# An antibody Fv against bacterial glutaredoxin

The starting design is an antibody Fv whose heavy chain (HC) and light chain (LC) sit across helices and loops of a bacterial glutaredoxin. All structures here are computed, and every binding outcome is a prediction from a modeled interface, not a measurement.

Target: MSPLLCYTGEFLVPRIKLYTTKSCPFCIAAKNLLKINNLRFEEIDLTSRAELRLEISTKYNWRTVPLIIIDDKFIGGFDELNRLNNEGRLV

Starting design: VH: QVQLVQSGAEVKKPGASVKVSCKASGYSYLDDDTNWMRQAPGQGLEWMGWIDDLSGKTTYADKFQGRVTFTLDTSISTAYMELSRLRSDDTAVYYCARRPEDMSLINFAKWGQGTLVTVSS VL: DVVMTQSPLSLPVTLGQPASISCRSSQSLLKYNFFNYLHWYLQKPGQSPQLLIYLASLRHWGVPDRFSGSGSGTDFTLKISRVEAEDVGVYYCMQSLQLPPTFGQGTKLEIK

In silico complex, binder last:
């Protein structure tokens, strides 16, 4: 179990992080899948942020969106998230 | 705004090779993939393959395996397609294209202007 | 390879009238029960192809809303609600679910 809370006055940070762009259909599908499962997430919009996108793509060797991190582990994109959901492994 | 600018028209004899360049200009980043298509005069579009601009890994359509080579020069944001042992039925307009950077989906949103290659004896 | 079949191959249309183009695939293009990997392009005279519709029904940035796509599985339709002079050219459907990506043979739209 990963703690998402800090009691030293910091804001709550969700254990799920999505890197997305505007109008990305697979990003919308990923967000909807998480919402249906009542899972909170932090969204980082890469639209028009070329330097950050390069940094993130290089870090994870992954160039498309959504780029999905769960409990600080890179899991992939929508295909991988959907597979975890179908296997009952998101919760 | 990203633009793909291709090299100029070429006239070749059968048996020769041609190398077409595709330079990304404006906002440009080579860790996307570059796809190559061709269109014979009065005909439809045919996919030739792609090169992964990040890894350099290539995938060639079976029809062109052994005759086509894709390469990159990342220092000048340019991809290349070389087609060897040219035949008269290789006469076509050759296009480079890129998928949208934000999707793991092969739908070609950005196209070069095309390069006419004429092969005549 | 997935075969893409368009009809009609020639489509003369009066300005301001609707137009409809059909595309059939030899295999289903539906994945995840949601996404149809079918895209539409317009190649205007003397130009390279331009993306109009992706994933069967989504308009690409800057495409006028008189263009719409529909269909699922193996049967797809591109509609233009009111044809304008700038719509002249050859329309292609393309599937990208299976390698190699394959195009339909094209539909030439002309103003009569």
């Amino acid at each position: 179990m990963s703690p998402l809370l800090c009691y030293t006055g910091e804001f709550l940070v969700p254990r799920i992080k999505l890197y997305t762009t505007k109008s990305c259909p697979f990003c919308i599908a990923a967000k909807n899948l998480l919402k249906i499962n009542n899972l909170r997430f932090e969204e980082i919009d890469l639209t028009s942020r070329a330097e950050l996108r390069l940094e993130i793509s290089t870090k994870y060797n992954w160039r498309t969106v959504p780029l999905i991190i769960i409990d600080d582990k890179f899991i992939g994109g929508f295909d991988e998230l959907n597979r975890l959901n179908n296997e009952g492994r998101l919760v | 705004q990203v633009q793909l600018v291709q090299s100029g028209a070429e006239v070749k004899k059968p048996g020769a090779s041609v190398k077409v360049s595709c330079k990304a200009s404006g906002y440009s980043y080579l860790d996307d993939d570059t796809n190559w298509m061709r269109q014979a005069p009065g005909q439809g579009l045919e996919w030739m393959g792609w090169i992964d601009d990040l890894s350099g890994k290539t995938t060639y359509a079976d029809k062109f395996q052994g005759r086509v080579t894709f390469t990159l020069d990342t220092s000048i944001s340019t991809a290349y397609m070389e087609l060897s042992r040219l035949r008269s039925d290789d006469t076509a307009v050759y296009y480079c294209a890129r998928r949208p950077e934000d999707m793991s989906l092969i739908n070609f949103a950005k196209w070069g202007q095309g390069t006419l290659v004429t092969v005549s004896s | 390879d997935v075969v893409m079949t368009q009809s009609p191959l020639s489509l003369p249309v009066t300005l301001g009238q609707p137009a409809s183009i059909s595309c059939r695939s030899s295999q289903s293009l539906l994945k995840y029960n949601f996404f149809n990997y079918l895209h539409w392009y317009l190649q205007k005279p003397g130009q390279s192809p331009q993306l109009l519709i992706y994933l069967a029904s989504l308009r690409h940035w800057g495409v006028p809303d008189r263009f719409s796509g529909s269909g699922s599985g193996t049967d797809f339709t591109l509609k233009i609600s009111r044809v304008e002079a700038e719509d002249v050219g050859v329309y292609y459907c393309m599937q990208s679910l299976q390698l190699p990506p394959t195009f339909g043979q094209g539909t030439k739209l002309e103003i009569k």

Numbering is sequential along each chain. Binder residues are marked HC or LC, and unmarked residues are the target's.

HC D33 and HC D52 form salt bridges with R63, and HC E101 forms one with R53. The third HC loop also lies against T21, T64, P25 and F26. The LC adds aromatic and leucine side chains around P25, F26 and A29, while LC Y32 reaches F78 and D79.

## The P25 surface and the arginines

Round 1 tries HC M103->S, likely a poorer binder than its parent, meaning the best design so far. Methionine rests on P25, whereas the serine variant cannot be placed reliably. Losing nonpolar bulk is a plausible cause.

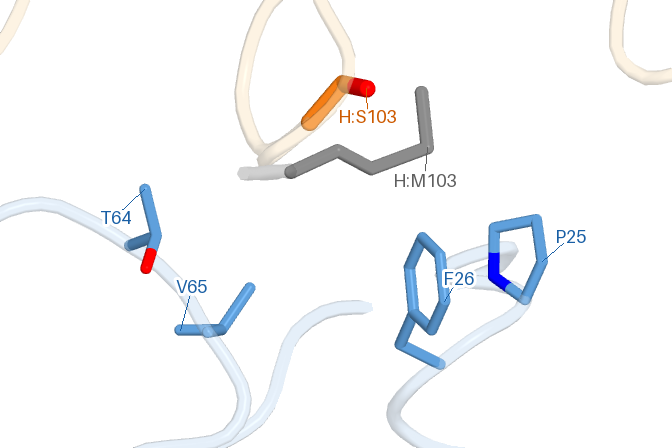
HC M103->S near P25, F26, T64 and V65, with the old side chain gray, the new one orange and target residues blue. Here and below, any dashes link polar atoms that lie close in one sampled model; the text counts only contacts that most of the models share.

In round 2, HC D33->S leaves the predicted stability of the complex about unchanged. Serine gives up the salt bridge to R63, and LC Y32 stops packing against D79. The bridge seems dispensable, perhaps because HC D52 also pairs with R63. Ties, like losses, are not carried forward.

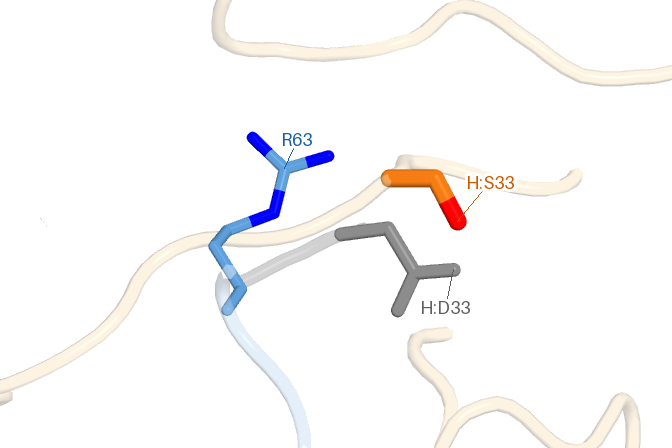
HC D33->S beside target R63.

Round 3 compares HC E101->W with the parent and predicts equivalent binding. Glutamate's salt bridge and backbone hydrogen bond with R53 go, while tryptophan lies against R53 and T21. New contacts may compensate: HC D102 hydrogen-bonds to S23, and LC F34 meets A29.

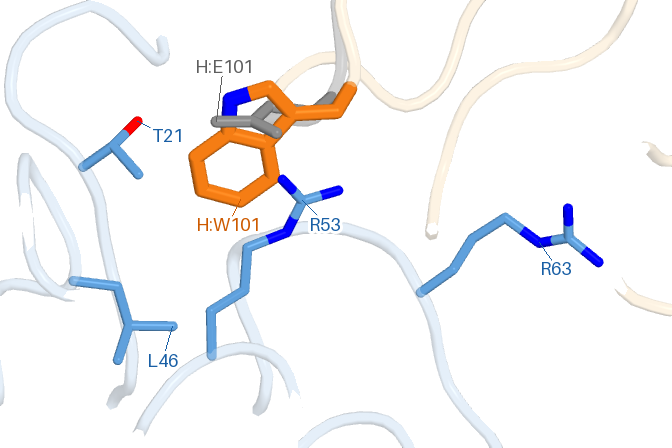
HC E101->W among target T21, L46, R53 and R63.

## The first loop of each chain

In round 4, LC F35->Y pushes predicted binding neither up nor down. The ring stays on P25 and F26, leaves A29 and gains a hydrogen bond to the P25 backbone. LC F34 picks up A29 and F78, and LC Y32 shifts its packing from D79 to F26. Either aromatic apparently suits this patch.

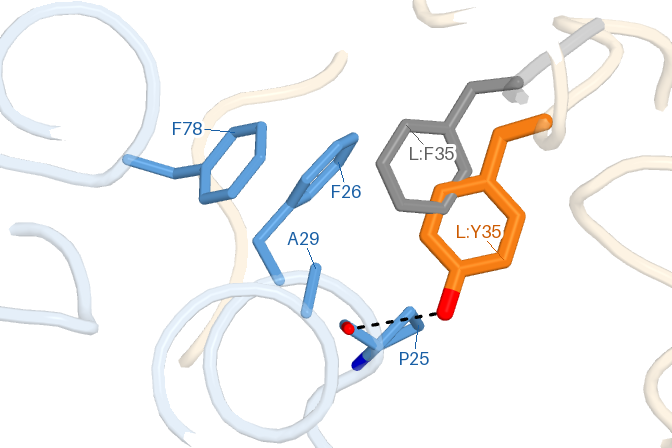
LC F35->Y with target P25, F26, A29 and F78.

Round 5 makes HC Y29->F, likely on par with the parent in predicted binding. Tyrosine only grazes L54, and phenylalanine finds no lasting contact. A new salt bridge between LC K31 and D79 brings no evident benefit.

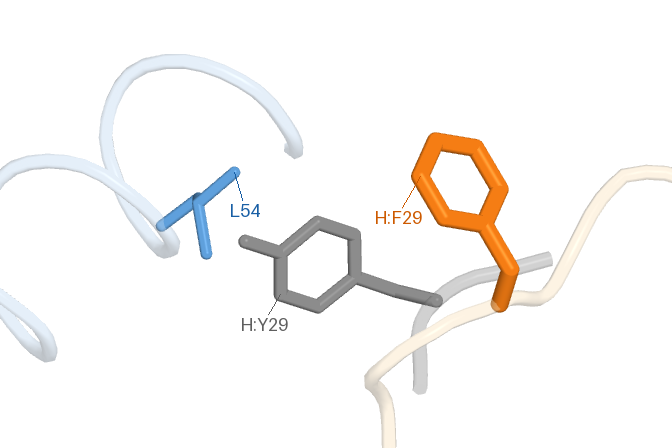
HC Y29->F near target L54.

## Around T64 and P25

In round 6, HC S104->D is predicted to stabilize the complex greatly, and this variant becomes the parent. Both side chains rest on T64. Elsewhere, HC D102 gains a backbone-to-backbone hydrogen bond with V65, and LC F34 settles against A29 and F78. Aspartate may seat the loop better, and its charge may suit a surface bearing R63, although it forms no salt bridge itself.

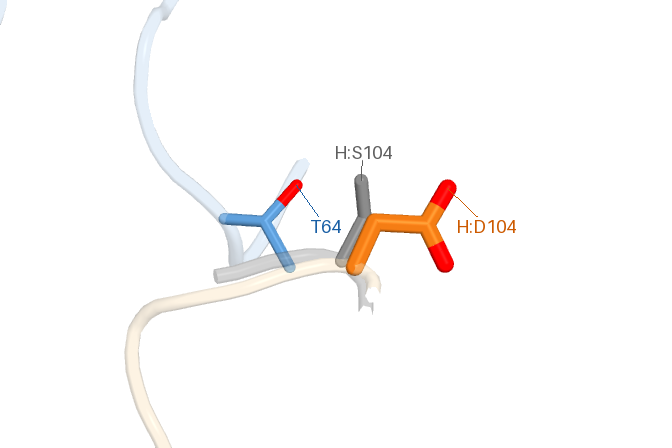
HC S104->D beside target T64.

Round 7 sets LC Y54->R against the new parent and predicts far worse binding. This framework tyrosine only brushes P25, yet with arginine the model finds no dependable arrangement. So light a contact does not explain the loss, though placing a charge beside a nonpolar patch could be costly.

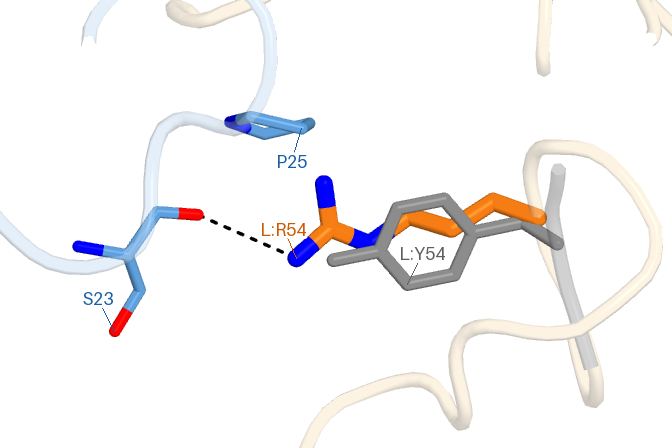
LC Y54->R near target S23 and P25.

## The HC loops around R53

In round 8, HC P100->Q pushes predicted binding upward and is carried forward. Neither residue holds a contact with the target, so the effect is probably indirect: removing proline's ring may let the loop adjust. HC D102 trades its hydrogen bond to T21 for a salt bridge with R53, and the backbone hydrogen bond between HC D31 and R63 disappears.

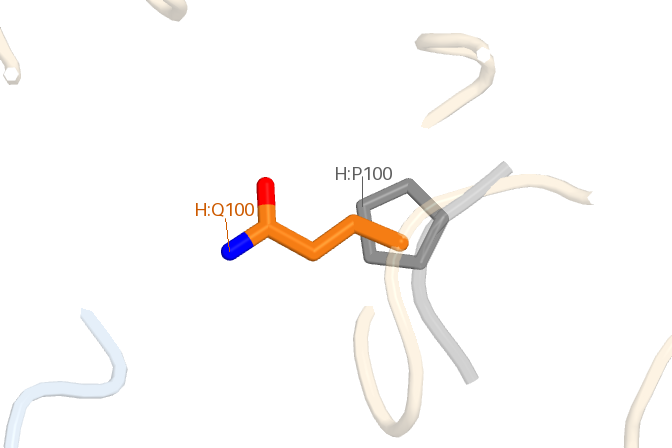
HC P100->Q, with no target residue close enough to draw.

Round 9 tries HC Y29->V, expected to bind about as well as the parent. Tyrosine now lies against A50; valine covers both A50 and L54, and HC D31 regains its bond to R63. The added contacts yield no clear advantage.

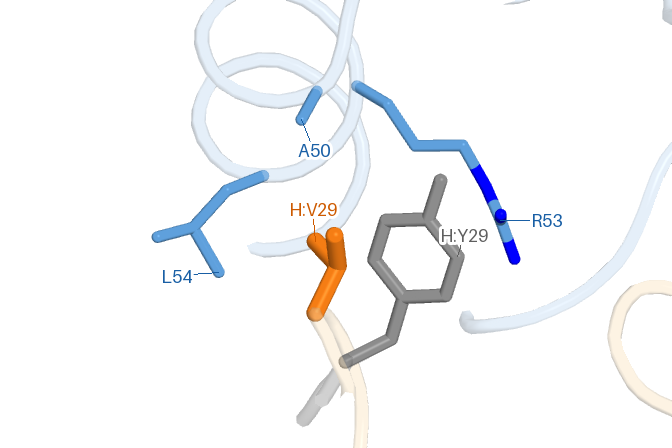
HC Y29->V with target A50, R53 and L54.

In round 10, HC D102->Y leaves the modeled complex about as stable as before. The salt bridge to R53 goes, but tyrosine lies against R53 and T21 and keeps the backbone bond with V65. That bond, which needs no particular side chain, may matter more than the charge.

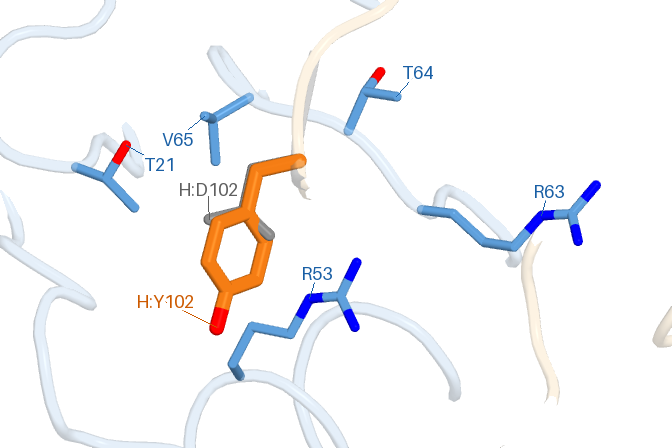
HC D102->Y among target T21, R53, R63, T64 and V65.

Round 11 weighs HC D31->E against the parent, and predicted binding is equivalent. Aspartate bridges to R53 in this parent, while the longer glutamate makes no persistent contact. This salt bridge also appears expendable.

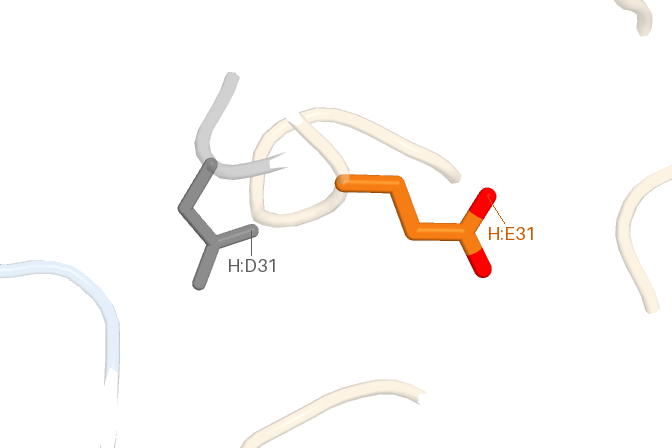
HC D31->E, with the old binder laid onto the new pose and no target residue close enough to draw.

## From F26 to the R63 loop

In round 12, HC L105->N drives predicted binding sharply downward. Leucine presses against the F26 ring, which the polar asparagine hardly reaches. HC D102 also loses its backbone bond with V65 and merely rests against it. The leucine probably both covers a hydrophobic surface and holds the loop in register.

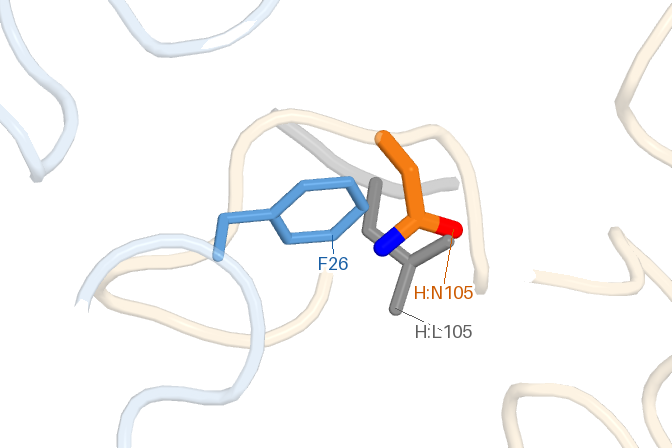
HC L105->N beside target F26.

Round 13 makes HC R99->E, predicted to be on par with the parent. Arginine sits near the like-charged R63, and glutamate makes no stable contact. Reversing the charge might be expected to help, but no salt bridge forms, and the original repulsion may be weak.

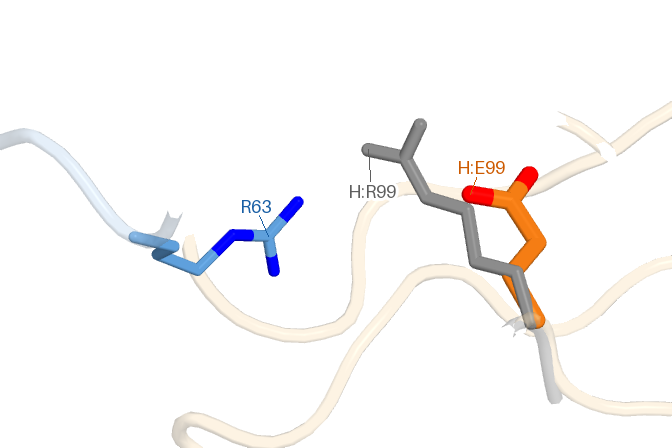
HC R99->E near target R63.

In round 14, HC L54->N + HC M103->I leaves predicted stability much the same. Leucine skims R63, and asparagine skims both N61 and R63. Isoleucine keeps methionine's contact with C24 but exchanges P25 for F26, while HC D31 recovers its backbone bond with R63. Another hydrophobic residue seems acceptable at HC 103, at least in this pairing.

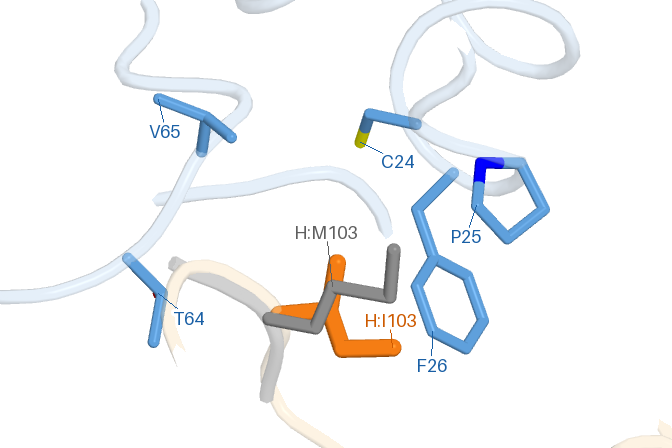
HC M103->I among target C24, P25, F26, T64 and V65.

Round 15 compares HC D104->L with the parent and predicts far worse binding. Leucine touches T64 just as aspartate does, so the contacts do not explain the drop. Since aspartate also outperforms serine, its negative charge is a plausible advantage.

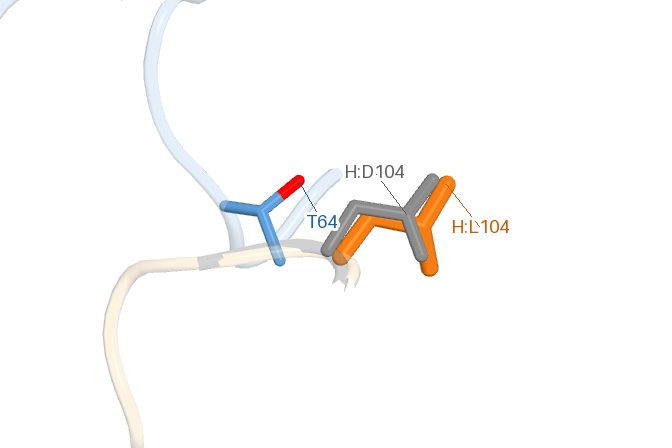
HC D104->L beside target T64.

## The R53 helix and the C24 surface

In round 16, HC Y29->L + HC D102->Y moves predicted binding essentially nowhere. HC 29 loses its contact with A50. At HC 102, tyrosine replaces the R53 salt bridge with a hydrogen bond, keeping the packing there and the backbone bond with V65. Both positions again look tolerant.

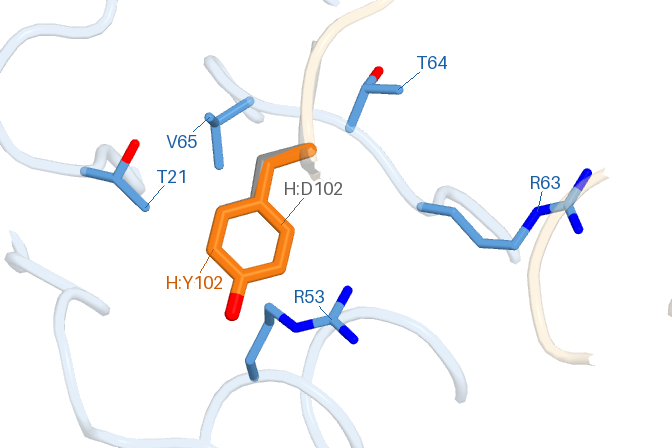
HC D102->Y with target T21, R53, R63, T64 and V65.

Round 17 tries HC D31->M, expected to bind much like the parent. The salt bridge with R53 gives way to a glancing touch on R63. As in round 11, that pairing seems to add little, perhaps because water competes for the charges.

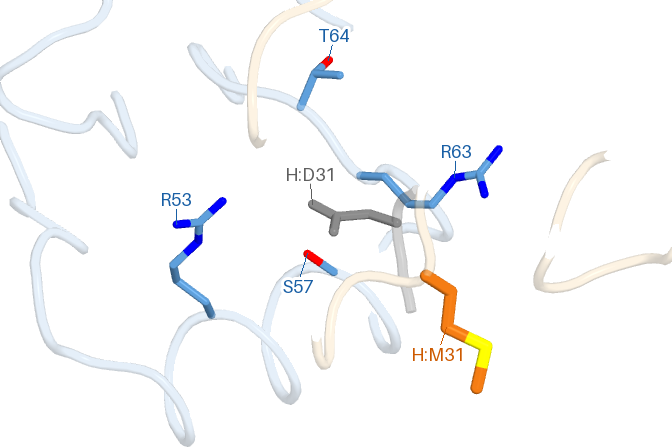
HC D31->M near target R53, S57, R63 and T64.

In round 18, HC M103->L + LC F34->I is predicted to stabilize the complex, and both mutations are kept. Leucine retains methionine's contacts with C24 and P25 and adds F26, while isoleucine only brushes A29 and F78, where phenylalanine lay snugly. HC L30 gains S57, and LC L55 leaves F26. Fuller hydrophobic coverage by HC L103 could explain the gain, but neither mutation is tested alone.

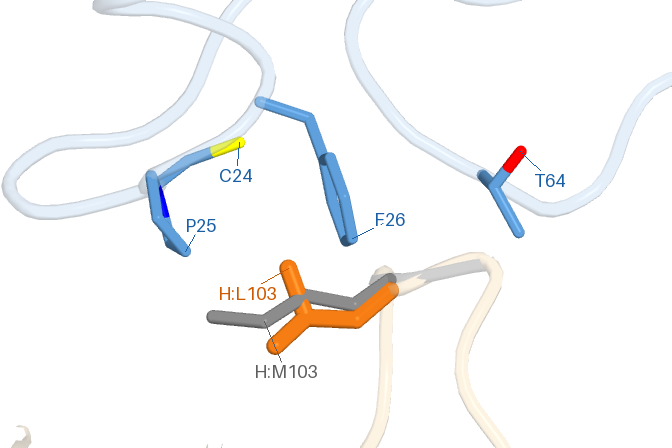
HC M103->L among target C24, P25, F26 and T64.

## The whole interface

The best design carries HC P100->Q + HC M103->L + HC S104->D + LC F34->I. Its interface is modeled with confidence, and it is predicted to bind far better than the start.

Final design: VH: QVQLVQSGAEVKKPGASVKVSCKASGYSYLDDDTNWMRQAPGQGLEWMGWIDDLSGKTTYADKFQGRVTFTLDTSISTAYMELSRLRSDDTAVYYCARRQEDLDLINFAKWGQGTLVTVSS VL: DVVMTQSPLSLPVTLGQPASISCRSSQSLLKYNIFNYLHWYLQKPGQSPQLLIYLASLRHWGVPDRFSGSGSGTDFTLKISRVEAEDVGVYYCMQSLQLPPTFGQGTKLEIK

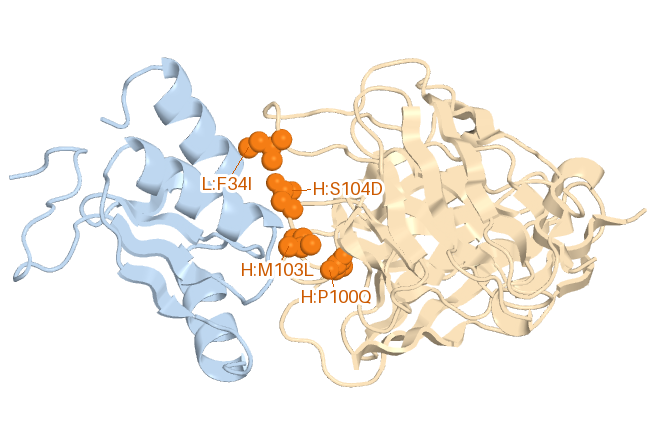
The final complex, with the target pale blue, the binder pale orange and side chains that differ from the start as orange spheres.

The predictions favor a hydrophobic cover over C24, P25 and F26: leucines at HC 103 and HC 105, flanked by aromatics at LC 35 and LC 37 and leucines at LC 55 and LC 58. They also favor aspartate at HC 104 against T64, glutamine over proline at HC 100, and a loop that pairs the HC 102 backbone with V65.

Acidic residues meet R53 and R63, but the salt bridges tested are individually dispensable, and HC 29, HC 31 and HC 102 accept varied side chains. The changes to avoid, by these predictions, are small polar residues at HC 103 or HC 105, leucine at HC 104 and arginine at LC 54.